The starting design was a 65-residue minibinder directed against a putative GTPase from Micromonosporaceae.

Starting design: DESGITEVEVNVAEKSIMILRNGKLEKVKVARFARLGERDYAFYREKGRWAFVELDKDFNLVAAN

Target, possibly one domain of the protein: MPLIRVVVLVGLFSAKVRDYQEQLDALERQVQALGIQVHGRFVQRRGISAGGVRLLTSPLSRRFLLGPGKLEQVVAACEAGNVDAVVFINELTTHQARSLTIRLGRPALTRADVIRSASGRLC

In silico complex, binder last:
């Protein structure tokens, strides 16, 4: 079974979150500390277009977290880069993780999943 | 969930799996294998969409999607 060696990082951030790049930098360092390469990073910003401030903290999709255009970009990048998995900075519901894994054709992981895998790799 | 898959047998060398679905065996070609810790994934195409099975370290089916 091939190990996960190359990933893409993805984050959905409120338009009011200004330090999103620093947050992704920290996640990238955590992933790289495990010997995993980062092929690219994708960010979607949630603006105030409808529903006010409360919607800024909600996912754009209950099924996929991301909007469909951004998700398509992530899928295309994964195919082009022969990427093994996608690591989300956001927490994912069980439904989102499963739906994204299906849509991507590769595991949709969170920071917690990466940390859990690191423990197993040291054995 | 509603996949109907109850058993899976993996052939890494052939890049294939045998799936027991609703009491019938099907062989499908695996497009991608992945391992994360003690969890294995096998991804395959079905009717133009991705599907996958998840196995534990003893190759027991954990989930099919």
């Amino acid at each position: 079974m091939p190990l996960i060696r190359v990933v893409v990082l993805v984050g959905l951030f409120s338009a009011k979150v200004r330090d999103y790049q620093e947050q992704l930098d920290a996640l990238e360092r955590q992933v790289q500390a495990l010997g995993i390469q980062v092929h690219g990073r994708f960010v979607q910003r949630r603006g105030i277009s409808a529903g006010g401030v409360r919607l800024l903290t909600s996912p754009l999709s209950r099924r996929f977290l991301l909007g469909p255009g951004k998700l398509e970009q992530v899928v295309a990048a994964c195919e082009a880069g022969n990427v093994d998995a996608v690591v989300f900075i956001n927490e994912l519901t069980t439904h989102q993780a499963r739906s994204l894994t299906i849509r991507l054709g590769r595991p949709a992981l969170t920071r917690a999943d990466v940390i859990r895998s690191a423990s197993g790799r040291l054995c | 969930d509603e996949s109907g898959i109850t058993e899976v047998e993996v052939n890494v060398a052939e890049k294939s799996i045998m799936i027991l679905r609703n009491g019938k065996l099907e062989k499908v070609k695996v497009a991608r294998f992945a391992r994360l810790g003690e969890r294995d994934y096998a991804f395959y195409r079905e009717k133009g969409r991705w599907a996958f099975v998840e196995l534990d370290k003893d190759f027991n089916l954990v989930a099919a999607n």

The binder met the target mainly through its strands. Binder Phe33 and Arg35 lay along the target's N-terminal loop (Met1 to Leu3), with binder Val12 and Asp40 also touching Met1. Binder Arg32, Ala34, Tyr41, Phe43, Trp50, Phe52 and Asn65 covered a target helix (Arg98, Thr101, Ile102) and the loop after it (Gly105 to Pro107). Binder Leu36 reached target Leu109 and Ser117.

All structures and outcomes described here are predictions from a structural model, plausible but not verified by experiment.

## Mutant 1: F33L and F52V

For the F33L/F52V mutant, the predicted result was a large loss of binding relative to the starting design. Binder Phe33 had rested against target Met1 and Pro2, and binder Phe52 against target Thr101 and Ile102. The mutant could not be placed reliably. Smaller side chains may have left both patches underfilled, but neither substitution was tested alone.

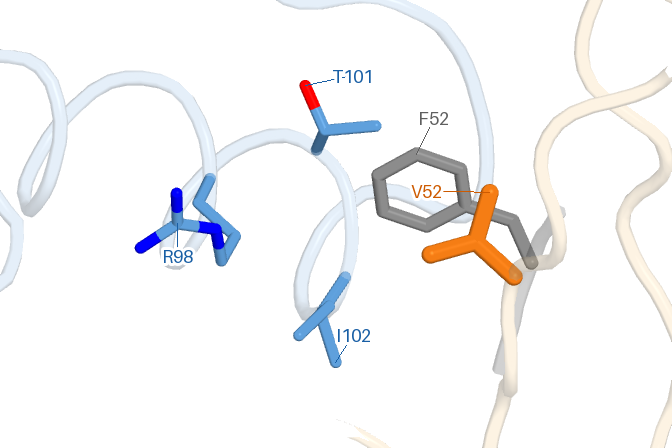
F52V laid onto the earlier pose near target Arg98, Thr101 and Ile102, with the old side chain gray, the new one orange and target residues blue. Each close-up shows one of several predicted models, with close polar atoms joined by dashes; the text counts only contacts that most of the models share.

## Mutant 2: R32W and F43D

When R32W and F43D were introduced, the modelled complex was much weaker. Binder Arg32 had hydrogen-bonded to the target Gly105 backbone, while binder Phe43 had covered target Thr101 and Gly105 to Pro107. No dependable binding mode emerged. Burying a carboxylate in place of that ring would probably be costly, although R32W may also have contributed.

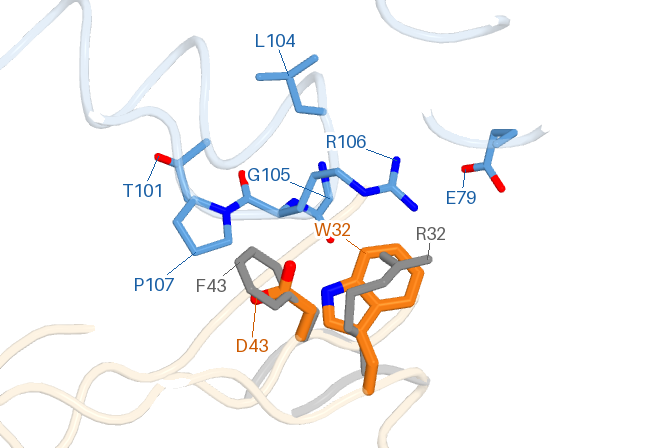
R32W and F43D laid onto the earlier pose, with target Thr101, Gly105, Arg106 and Pro107.

## Mutant 3: R35E

For the R35E mutant, predicted affinity declined sharply. Binder Arg35 had leaned on target Met1 and Leu3 and formed a main-chain hydrogen bond with Pro2, whereas the mutant's position was uncertain. Glutamate can make the same backbone bond, which suggests that arginine's length or charge mattered.

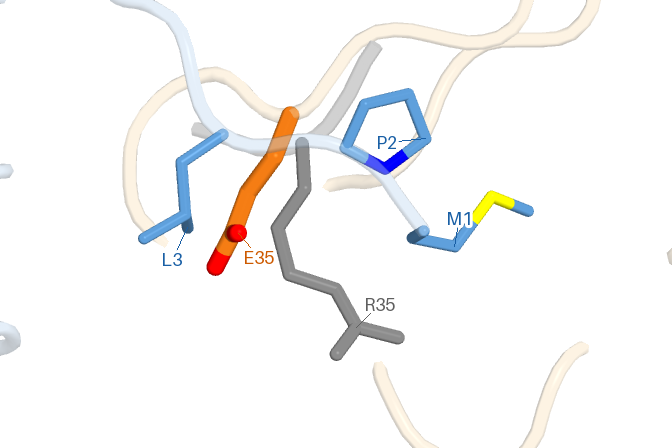
R35E laid onto the earlier pose, with target Met1, Pro2 and Leu3.

## Mutant 4: F52Y

Computed binding for F52Y showed a large gain over the starting design, and this mutant became the running best. Like phenylalanine, binder Tyr52 lay against target Thr101 and Ile102, while binder Asn65 lost contact with Ile102. The hydroxyl may suit a partly polar helix surface, but the contacts did not explain the gain.

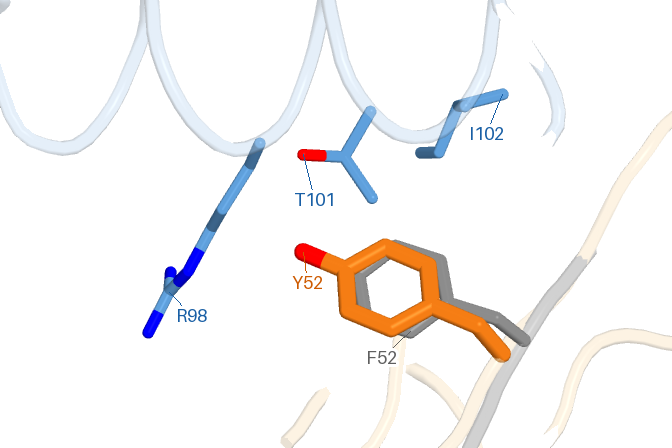
F52Y with target Arg98, Thr101 and Ile102.

## Mutant 5: R35P

With R35P added, the complex was predicted to be far weaker. In the running best, the backbone of binder Arg35 had paired with those of target Pro2 and Ile4. The mutant had no well-defined placement. Proline lacks an amide hydrogen and distorts strands, so it probably disrupted this pairing as well as removing the arginine side chain.

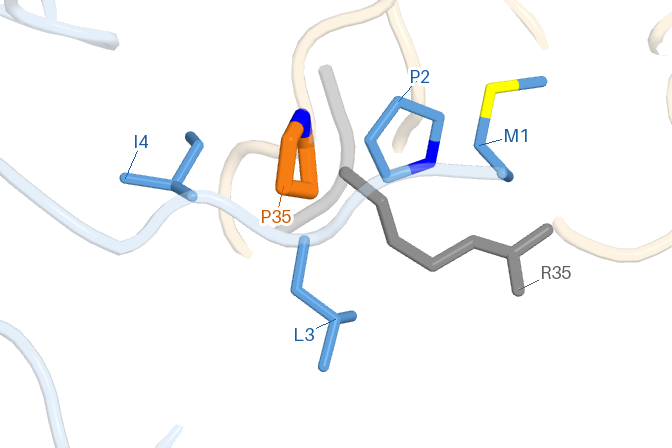
R35P laid onto the earlier pose, with target Met1 to Ile4.

## Mutant 6: Y41W

For Y41W, predicted affinity improved greatly, and the substitution joined F52Y in the running best. Binder Tyr41 had touched target Pro107, whereas Trp41 spanned both Pro107 and Leu109. The larger indole plausibly covered this nonpolar patch more fully, outweighing a lost contact between binder Leu36 and target Asp113.

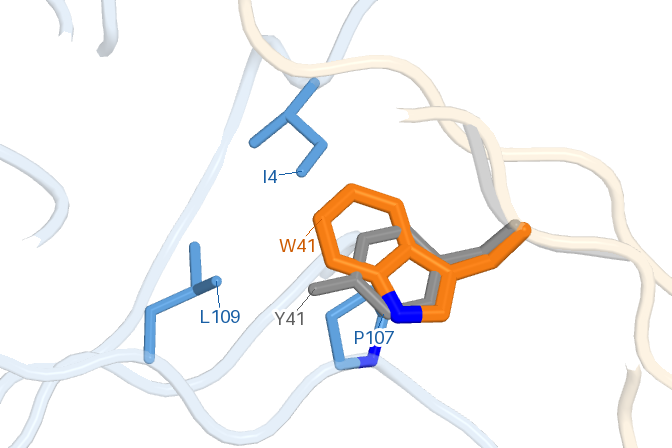
Y41W with target Ile4, Pro107 and Leu109.

## Mutant 7: W50L

The W50L mutant showed a loss in modelled binding relative to the running best. Binder Trp50 had lain across target Ile102 and Gly105, which leucine only grazed. Hydrophobicity alone was apparently insufficient without the reach of the broad ring.

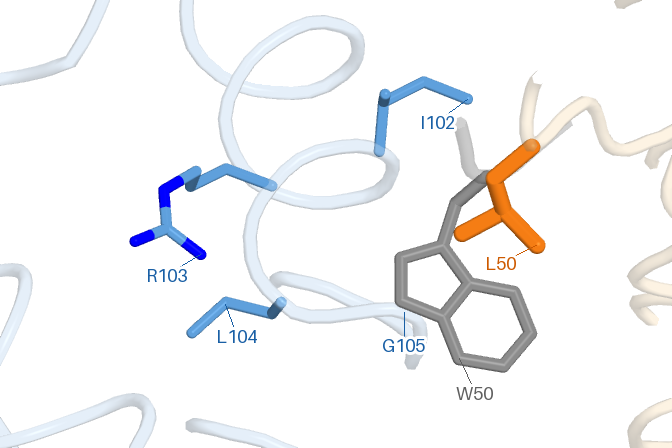
W50L with target Ile102 to Gly105.

## Mutant 8: V12E

When V12E was introduced, the predicted complex was about as tight as before, and the substitution was not kept. Binder Glu12 retained valine's contact with target Met1 and added a hydrogen bond to its backbone. Binder Val10 gained contact with Met1 as binder Phe59 lost it. The cost of desolvating glutamate may have offset the new bond.

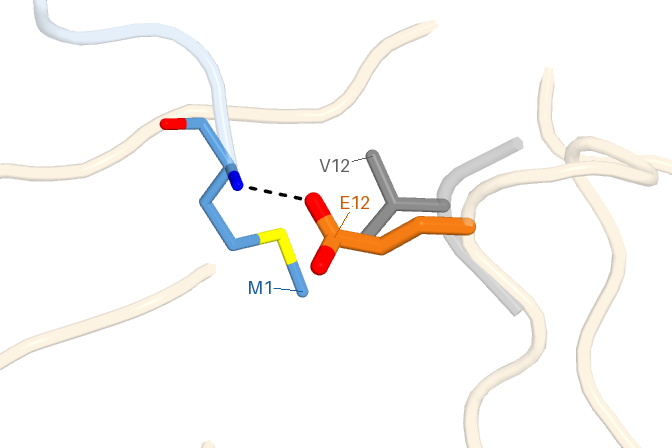
V12E with target Met1.

## Mutant 9: R32W

For R32W alone, computed affinity fell steeply. Binder Trp32 preserved the hydrogen bond to the target Gly105 backbone but settled against Gly105 instead of Arg106, and binder Val12 lost contact with target Met1. Although binder Arg32 had been close to the like charge of target Arg106, its fit there seemed to outweigh any repulsion.

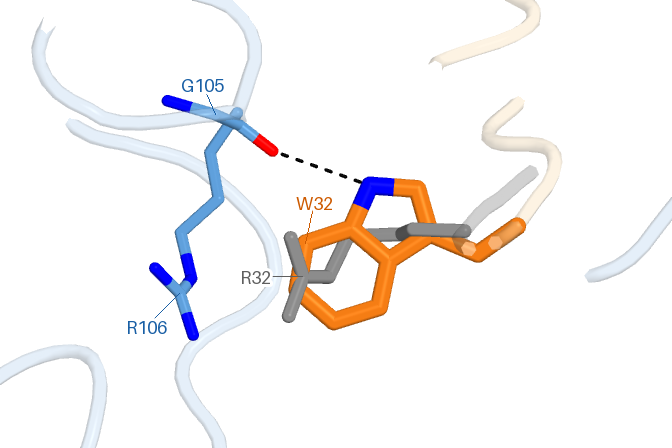
R32W with target Gly105 and Arg106.

## Mutant 10: V12Y

Predicted binding for V12Y fell short of the running best. Unlike valine, binder Tyr12 made no persistent contact with the target, and binder Phe33, Asp40 and Phe59 also lost touch with target Met1. The bulky ring may have dislodged the target's N-terminus from this cluster.

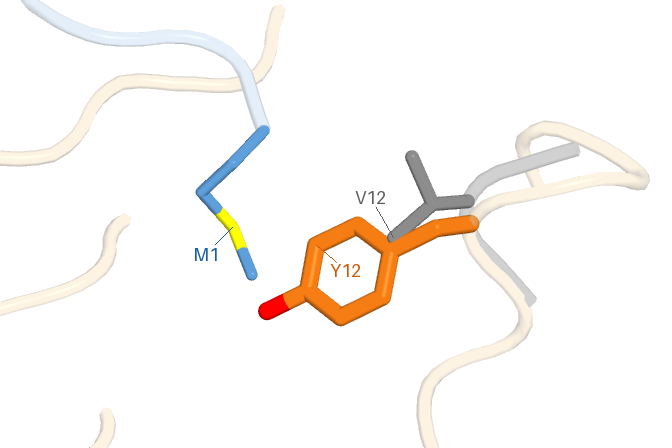
V12Y with target Met1.

## Mutant 11: W50E

Introducing W50E made the modelled complex weaker. Binder Glu50 merely brushed target Ile102 and no longer reached Gly105. As with leucine, the likely cause was the loss of the surface that tryptophan had covered, and a carboxylate is also a poor partner for isoleucine.

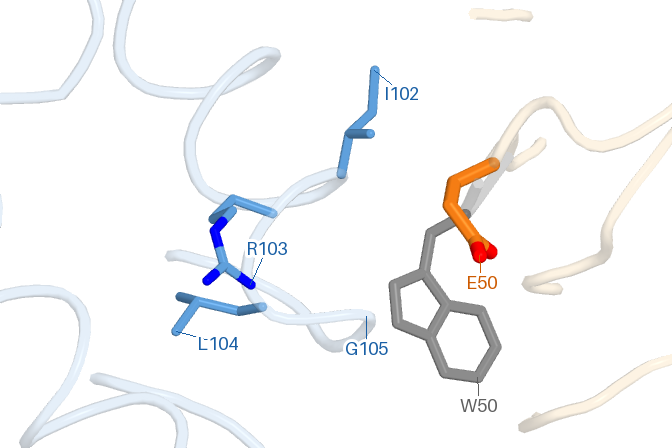
W50E with target Ile102 to Gly105.

## Mutant 12: D40R and F59L

For the D40R/F59L mutant, predicted affinity improved, and both substitutions entered the running best. Binder Arg40 stayed against target Met1, as aspartate had, while binder Leu59 kept only a trace of phenylalanine's contact with it. Binder Arg35 gained a hydrogen bond to the Met1 backbone. The pair may have seated the N-terminus better, but their contributions could not be separated.

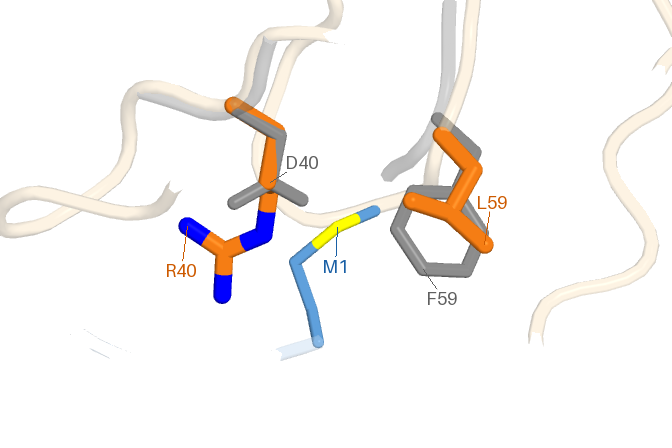
D40R and F59L with target Met1.

## Mutant 13: E38D

Computed binding for E38D was roughly at parity with the running best, which stayed unchanged. Neither glutamate nor aspartate at this binder loop position made lasting contact with the target, so shortening the side chain while keeping its charge presumably changed little.

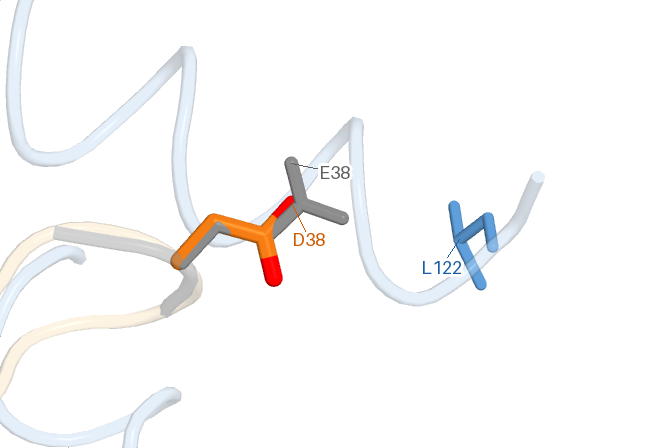
E38D with target Leu122.

## Mutant 14: L36V and F43Y

When L36V and F43Y were introduced, the predicted complex was much weaker. Binder Val36 kept contact with target Leu109 but exchanged Ser117 for Ile4. Binder Tyr43 still covered target Gly105 to Pro107, traded packing against Thr101 for a hydrogen bond, and also bonded to the Arg106 backbone. Elsewhere, binder Ala34 lost target Ile4 and binder Asn65 regained target Ile102. Poorer packing or hydroxyl burial may have outweighed the new bonds, though neither substitution could be singled out.

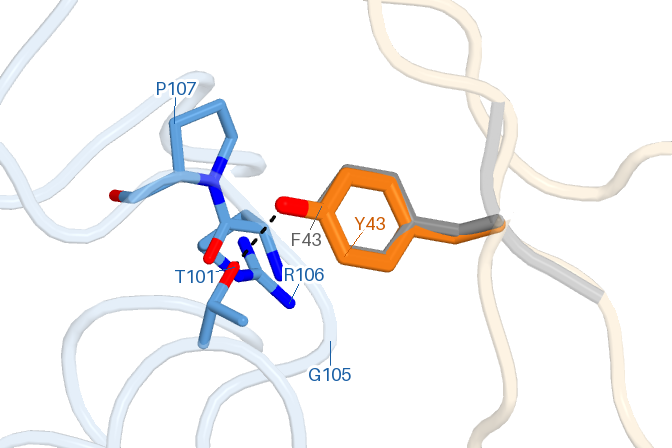
F43Y with target Thr101, Gly105, Arg106 and Pro107.

## Mutant 15: R32W

For R32W, now on the background containing D40R and F59L, modelled affinity declined. Binder Trp32 kept the hydrogen bond to target Gly105 and this time touched both Gly105 and Arg106, so losing Arg106 could not be the whole explanation for tryptophan's cost. Binder Val12 again separated from target Met1, hinting at a wider shift in fit.

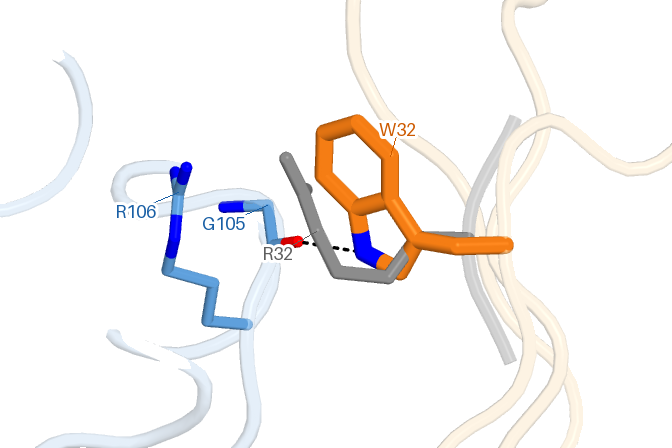
R32W with target Gly105 and Arg106.

## Mutant 16: R32Y

For R32Y, the predicted result was a loss of binding relative to the running best. Binder Tyr32 retained the hydrogen bond to target Gly105 but not arginine's contact with Arg106, and binder Asn65 picked up target Ile102. Binder Val12 lost target Met1, as in both single tryptophan mutants, suggesting that a ring here unsettled the N-terminal contact.

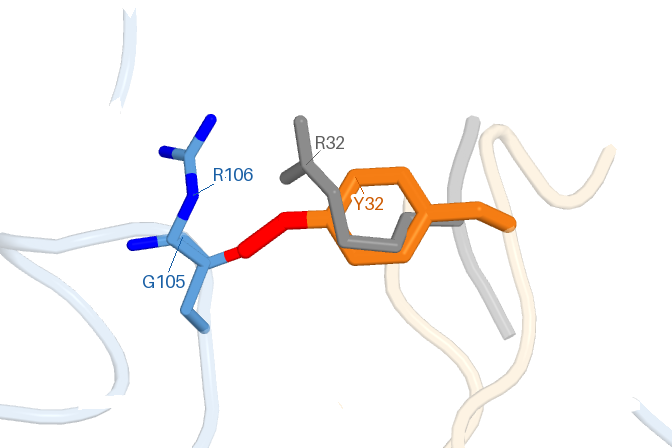
R32Y with target Gly105 and Arg106.

## Overall best design

The best design carried D40R, Y41W, F52Y and F59L and was predicted to bind far better than the starting design. Its confidently modelled interface also included a salt bridge between binder Arg39 and target Asp113.

Final sequence: DESGITEVEVNVAEKSIMILRNGKLEKVKVARFARLGERRWAFYREKGRWAYVELDKDLNLVAAN

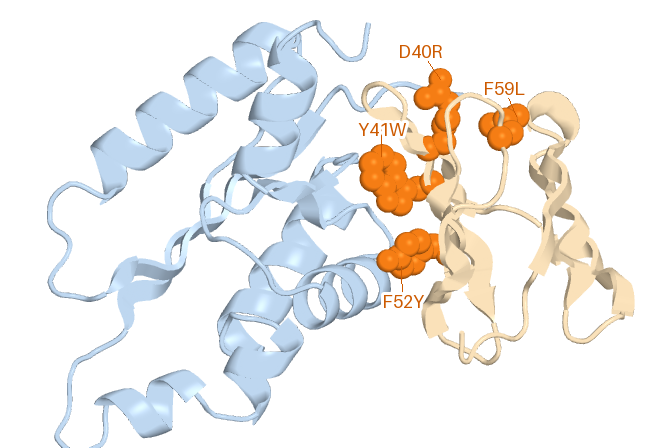
The whole final complex, with the target pale blue, the binder pale orange and side chains that differ from the start as orange spheres.

On the target's helix and adjoining loop, the predictions favored a broad aromatic face. Binder position 41 did best with tryptophan over Pro107 and Leu109, position 50 with tryptophan over Ile102 and Gly105, and position 52 with tyrosine against Thr101 and Ile102. Arginine was preferred at binder position 32 despite the neighboring positive charge. Keeping binder Phe33, Leu36 and Phe43 was also favored, although that evidence came only from double mutants.

At the target's N-terminus, the predictions favored arginine at binder position 35 with its backbone free to pair, valine or glutamate at position 12, and Arg40 together with Leu59. They disfavored glutamate or proline at binder position 35, tyrosine at 12, aromatic rings at 32 and smaller side chains at 50. Added hydrogen bonds did not reliably improve predicted binding, and the favored designs combined aromatic coverage with a well-seated target N-terminus.